Target, a small CPxCG-related zinc finger protein from Halobacteriales: MDCATCGGDTLLVSAPDLGAYLPGEPETVSVCRSCLSVAPAETEPTDDRTAVAALSTGLPDDPDTALALALFVTLCESLALYRSEIEVLVERIERAGVDPLSALDYLQEDPALDLALDVERRRHQLVQLLD

Starting minibinder: SEELKEGILRVLEKWMEKINPEEFPKFIKFIKNGPSMVEIKILIDEVMDKLNEEEREEFLKEMEEVLN

Here is the predicted structure of the unmutated complex.
């Protein structure tokens, strides 16, 4: 299944815990191998969640945290509309020992990825909004 | 002023419904939550990112009309 954002290949993983953050409260999500965009999927999961953590050395080893970070990257494209969801994700990621802003910086520099997110601009907006 | 915010949000409502109907319910909730001008300016930036050059010019013209 192709990523709607960049046309890249996607992983299909079970993520019922992320349903509240996405339209339709999906139990399965796609995660783009290239840009990390997370989207609802109606098909059965075909990939283990550990495959998400393996997409980049900048992602945490814990699959739940790696997924939360991928969703954080996704929601930052609509930061104003998803402010409260982003705050919850930031707290979750921080509890797992990961600084989400530092992780964004690392992910932007990973040659295996090609993020659609304008990390410099969104980082500044996050600091402005959450400060 | 509240009249300025309402005018800006009216322009944003028109464009959000047109370009991003899947997120439109989120925009309605955003309005109901009483957004700050910081939040509104960020949303304007996000909308501008999704527009082509002609659409951006039209959007900015509509915003200028609200500010004047």
């Amino acid at each position: 299944m192709d990523c709607a954002t960049c046309g890249g290949d996607t992983l299909l993983v079970s993520a019922p815990d992320l349903g509240a953050y996405l339209p339709g409260e999906p139990e399965t999500v796609s995660v783009c191998r290239s840009c990390l965009s997370v989207a609802p999927a109606e098909t059965e999961p075909t990939d283990d969640r550990t495959a998400v953590a393996a997409l980049s050395t900048g992602l945490p080893d814990d699959p739940d945290t790696a997924l939360a970070l991928a969703l954080f990257v996704t929601l930052c494209e609509s930061l104003a509309l998803y402010r409260s969801e982003i705050e919850v994700l930031v707290e979750r990621i921080e509890r797992a020992g990961v600084d989400p802003l530092s992780a964004l910086d690392y992910l932007q520099e990973d040659p295996a990825l090609d993020l659609a997110l304008d990390v410099e601009r969104r980082r500044h907006q996050l600091v402005q909004l959450l400060d | 002023s509240e009249e300025l915010k309402e005018g800006i949000l009216r322009v944003l409502e028109k464009w959000m419904e047109k370009i991003n109907p899947e997120e439109f319910p989120k925009f309605i909730k955003f309005i109901k939550n009483g957004p700050s001008m910081v939040e509104i300016k960020i949303l304007i930036d996000e909308v501008m990112d999704k527009l082509n050059e002609e659409e951006r010019e039209e959007f900015l013209k509509e915003m200028e009309e609200v500010l004047n």

Every structure and binding outcome here came from computation, and none was measured.

## Step 1: D45N/E46P

The predicted binding outcome for D45N/E46P, compared with the starting reference, was a large loss. On binder helix 3, D45 had formed salt bridges with target R121 and R122 and a hydrogen bond with Q125, while E46 had hydrogen-bonded to the backbone of target L79 and A80. The variant could not be placed reliably. Asparagine lacks the charge, and proline cannot make those bonds and strains helices, so either could have been responsible.

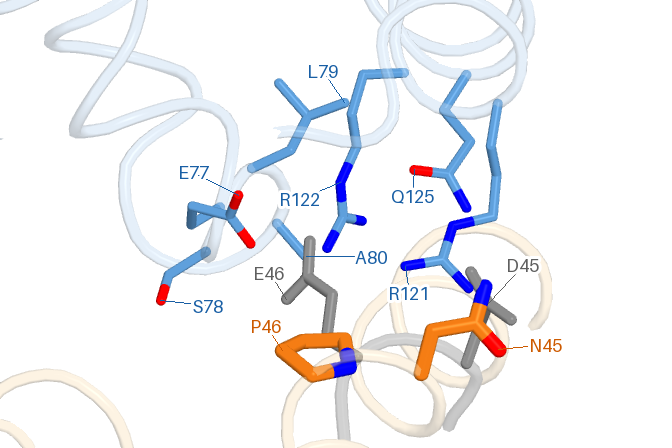
D45N/E46P near target L79, A80, R121 and R122, with old side chains gray, new ones orange and target residues blue. The close-ups each come from a single predicted structure, whose polar contacts are dashed; a bond that most other predictions lack is treated as absent in the text.

## Step 2: K61R

With K61R, predicted binding was essentially unaffected. Neither lysine nor arginine at this helix 4 position held a lasting contact with the target. The mutation was not kept.

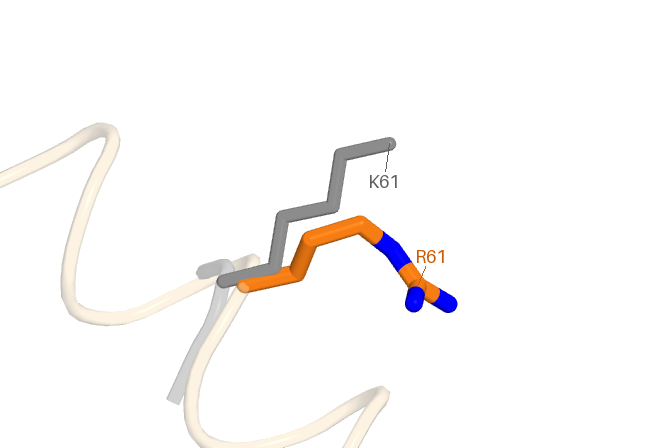
K61R, with no target residue close enough to draw.

## Step 3: F30V/I42L

For F30V/I42L, the affinity prediction was sharply down. On helix 2, F30 had rested against target A80 and L81, but valine reached only L81. On helix 3, leucine kept I42's contacts with target Q125 and L129 but lost L79 and A80. Binder E23 also lost its hydrogen bond to target S78. Both mutations uncovered A80, suggesting that shape mattered here as well as hydrophobicity.

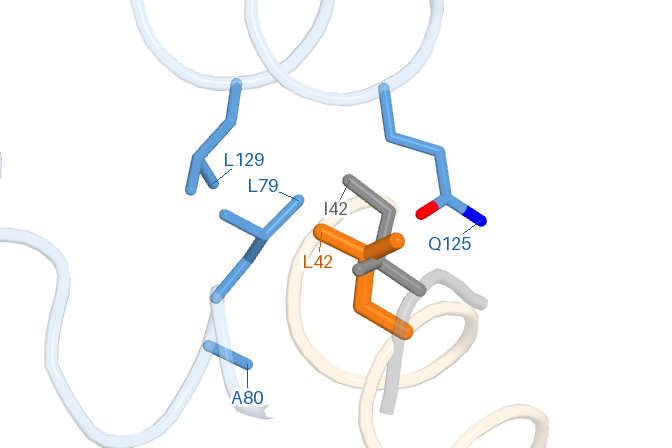
I42L beside target L79, A80, Q125 and L129.

## Step 4: K26Y/F30L

Against the reference, K26Y/F30L was a predicted loss. K26, on helix 2, had lain along target L81 and Y82 and paired its charge with E85; tyrosine retained only Y82. L30 merely grazed target A80 and L81. Poorer coverage of L81 was a plausible cause, to which both mutations contributed.

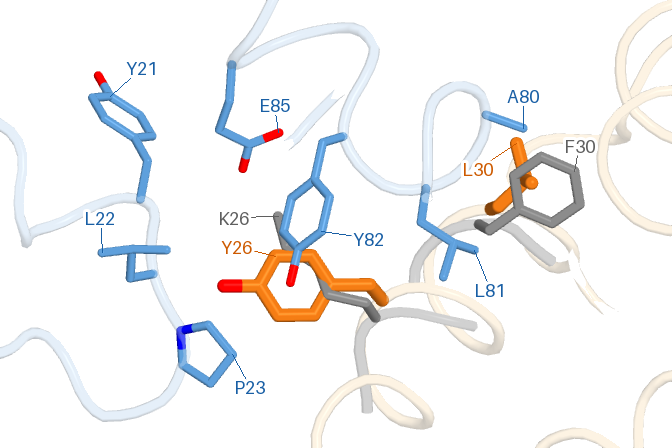
K26Y/F30L near target A80, L81, Y82 and E85.

## Step 5: I28Y/E46F

On I28Y/E46F, modelled binding suffered badly. I28, on helix 2, had no regular target contact, whereas phenylalanine at 46 put a bulky ring where a carboxylate had bonded to the target backbone. That made E46F the likelier cause, but no dependable pose emerged, and I28Y could have disturbed the binder's fold.

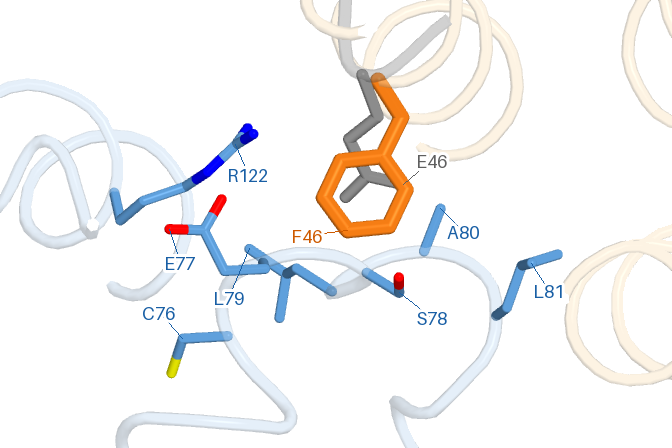
E46F near target S78, L79 and A80, with the variant laid onto the earlier pose.

## Step 6: K26F

K26F left predicted affinity flat. The ring gave up lysine's salt bridge but spread across target Y21, L22, P23, L81, Y82 and E85, and binder K29 took over the pairing with E85. Meanwhile, binder E23, F30 and L43 lost contacts with target S78, L81 and A80, respectively. Gains and losses apparently cancelled, and K26 stayed.

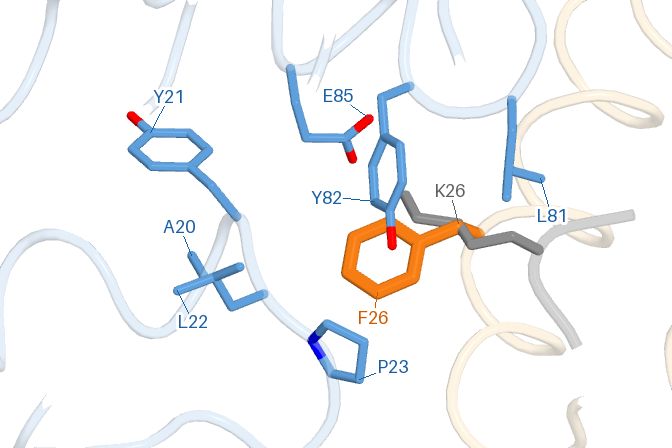
K26F among target Y21, L22, P23, L81, Y82 and E85.

## Step 7: E46D

The computed binding outcome for E46D was a gain. Aspartate, one methylene shorter, kept the hydrogen bonds to the backbone of target L79 and A80 and acquired a salt bridge with R122, which binder D45 relinquished. Binder K50 gained hydrogen bonds to target S78 and the E77 backbone. The shorter acid seemed to seat this polar network better, despite a new like-charge approach between binder D49 and target E77. This design became the reference.

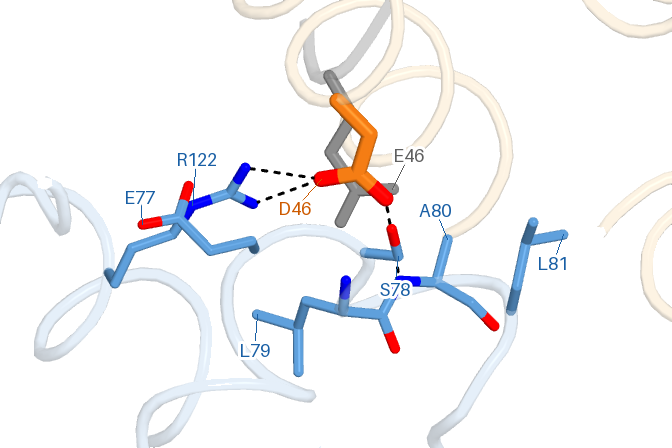
E46D beside target S78, L79, A80 and R122.

## Step 8: E22Q

With E22Q, expected binding held about level. On helix 2, glutamate had only brushed target P23, and neutral glutamine settled more fully against it. This peripheral contact evidently added little, and the mutation was dropped.

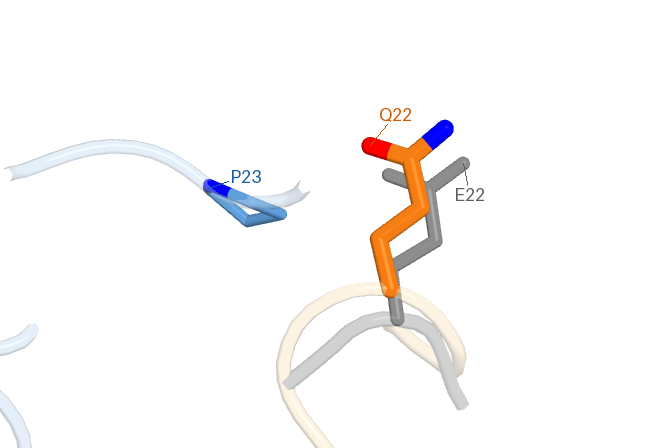
E22Q beside target P23.

## Step 9: I42H/K50S

For I42H/K50S, predicted affinity fell steeply. I42 had nestled among target L79, A80, Q125 and L129, a largely nonpolar site probably ill suited to histidine. Serine was probably too short to reproduce K50's hydrogen bonds to target E77 and S78. The model found no trustworthy pose, and the two effects could not be separated.

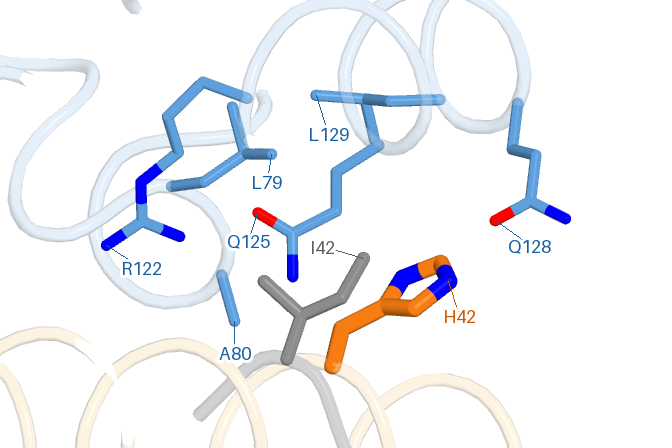
I42H near target L79, A80, Q125 and L129.

## Step 10: N68Q

Relative to the reference, N68Q was a wash in predicted binding. The binder's last residue made no persistent target contact in either form. Binder D45 regained some packing against target R121, without evident benefit, and N68 was retained.

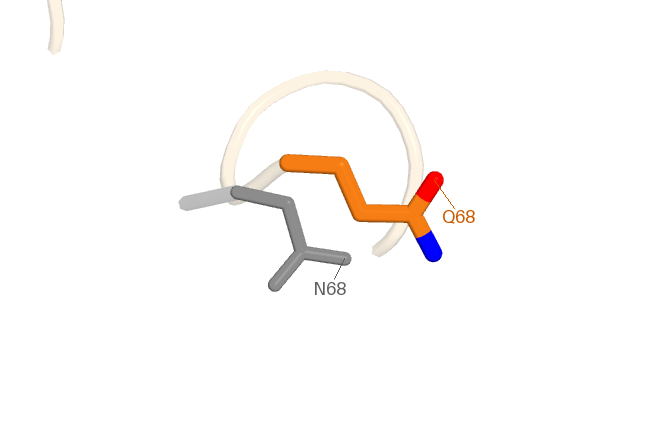
N68Q, with no target residue within drawing range.

## Step 11: E22Q/L43A

With E22Q/L43A, modelled binding was largely unchanged. Residue 22 only skimmed target P23, before and after. On helix 3, L43 had covered target A80 and L81, whereas alanine scarcely reached A80. Binder F27 came against L81 and the D49 approach to target E77 disappeared, which may have compensated. Neither mutation was carried forward.

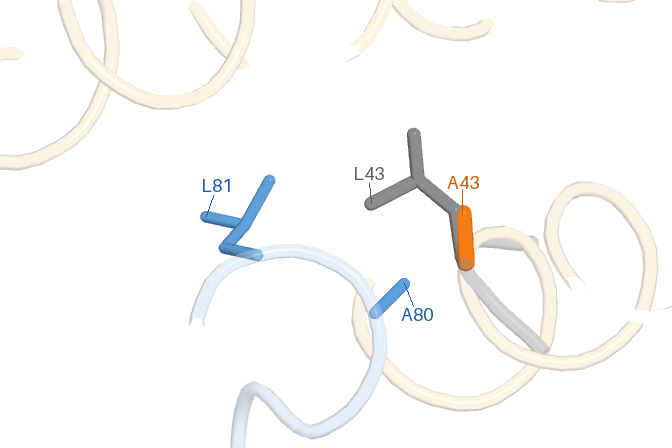
L43A beside target A80 and L81.

## Step 12: V38N/D46Q

V38N/D46Q sent predicted affinity far down. V38, on helix 3, had leaned on target Q128, which asparagine hardly reached. Q46 kept the backbone hydrogen bonds but lost the salt bridge to target R122, which returned to binder D45. Binder I42 lost target A80, and K50 lost its bond to the E77 backbone. A longer, neutral residue at 46 may have undone the gains of step 7, although V38N could have shared the blame.

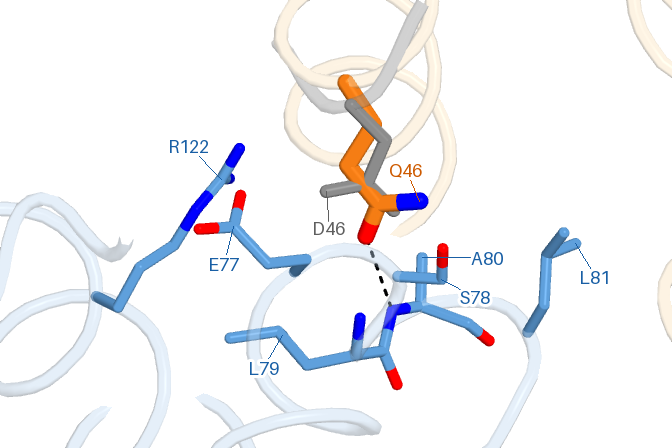
D46Q near target S78, L79, A80 and R122.

## Step 13: M16I/E23L

The predicted outcome for M16I/E23L was a gain in binding. Residue 16, on helix 1, stayed at the fringe of target L81. On helix 2, leucine surrendered E23's hydrogen bonds to target S78 and Y82 but still lay against L81 and Y82. Binder F27 gained contact with L81, while K50 lost its bond to the target E77 backbone. Replacing a charge beside a hydrophobic patch plausibly helped, though neither mutation was tested alone. Both joined E46D in the new reference.

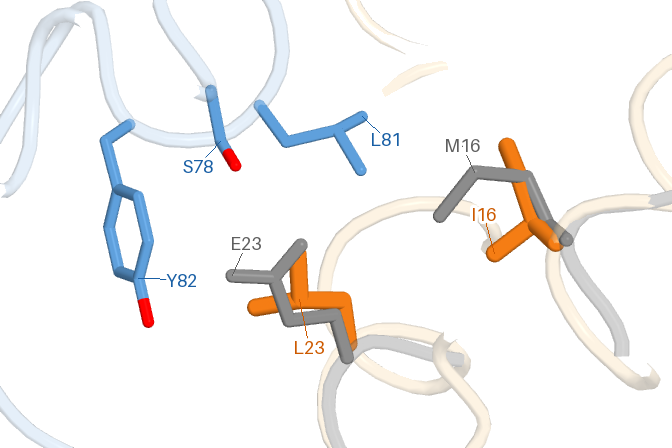
M16I/E23L near target S78, L81 and Y82.

## Step 14: I42V/D46G

On I42V/D46G, computed binding suffered heavily. Valine preserved I42's contacts with target L79, A80, Q125 and L129. Glycine lost D46's backbone hydrogen bonds and its salt bridge to target R122, and binder K26 slipped off target L81. The contacts implicated D46G, which could also have loosened the helix, but a cost from the smaller valine was not excluded.

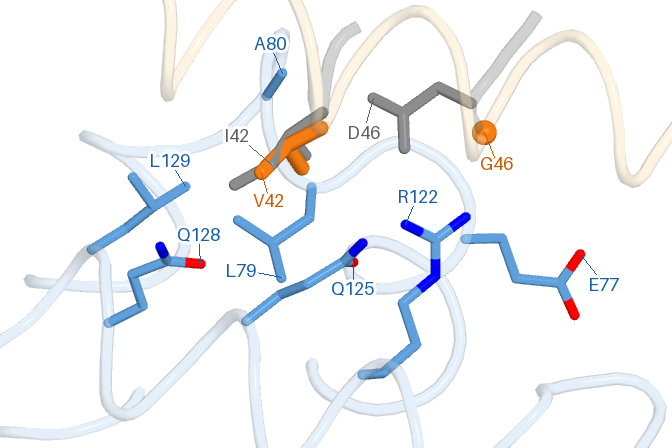
I42V/D46G near target L79, A80, R122 and L129.

## Step 15: K50A

For K50A, the affinity prediction was down. Lysine on helix 3 had hydrogen-bonded to target S78, and alanine made no consistent contact. This single mutation suggested that a long hydrogen-bond donor was useful here, so K50 stayed.

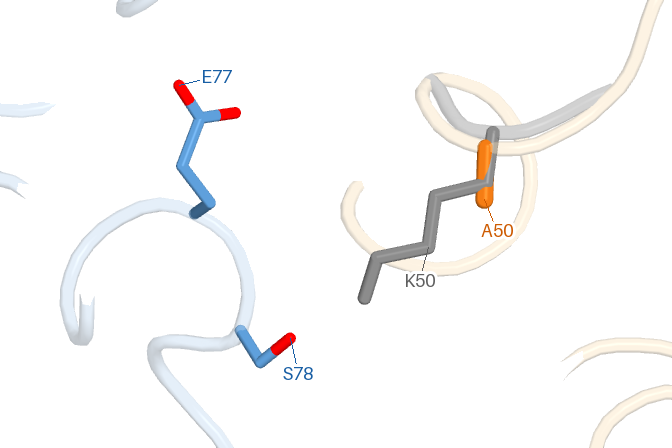
K50A near target E77 and S78.

## Step 16: F30V/D49Q

Compared with the reference, F30V/D49Q was a large predicted loss. V30 no longer held target L81. On helix 3, Q49 escaped D49's repulsion with target E77 but forfeited salt bridges to R121 and R122. The pose shifted, separating binder L23 from target Y82, and D46 from S78 and the L79 backbone. Either mutation could have started the movement.

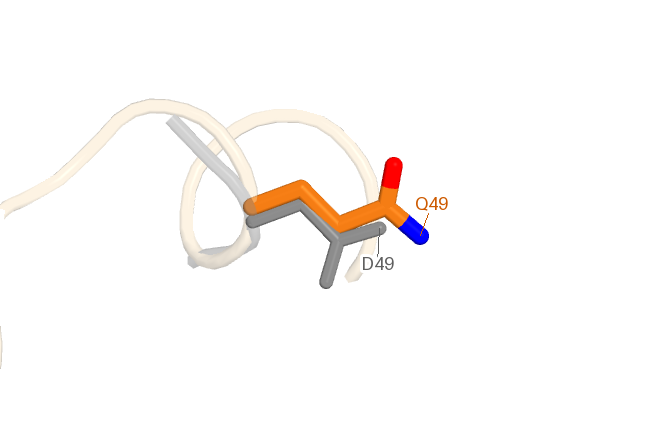
D49Q, with the old binder laid onto the new pose and no target residue near enough to draw.

## Final design

The best design was the step 13 reference, carrying M16I/E23L/E46D. It had a confidently modelled interface and was predicted to bind far better than the start.

Final sequence: SEELKEGILRVLEKWIEKINPELFPKFIKFIKNGPSMVEIKILIDDVMDKLNEEEREEFLKEMEEVLN

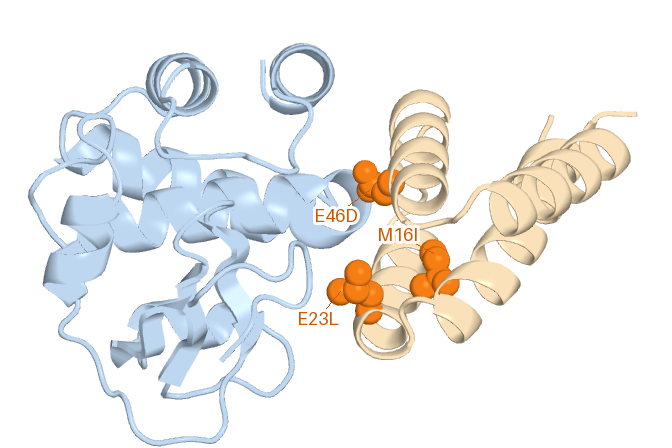
The final complex, with the target pale blue, the binder pale orange and side chains changed from the start as orange spheres.

## What the target wants

The predictions favored a short acid at binder position 46, bonding to the backbone of target L79 and A80 and pairing with R122. Aspartate beat glutamate, and every variant with proline, phenylalanine, glutamine or glycine there fared far worse, though each carried a second mutation. Nearby, the favored design used D45 and D49 against the target's R121 and R122, and K50 to reach S78.

The predictions also favored nonpolar cover for target L79, A80, L81, Y82 and L129, supplied by binder L23, F27, F30, I42 and L43. Position 26 tolerated lysine or phenylalanine, position 43 tolerated alanine, and the mutations at 22, 61 and 68 made little difference. The changes to avoid were removing the K50 side chain and, on the evidence of paired mutations only, shrinking F30, replacing I42, making V38 polar or neutralizing the acids at 45, 46 and 49.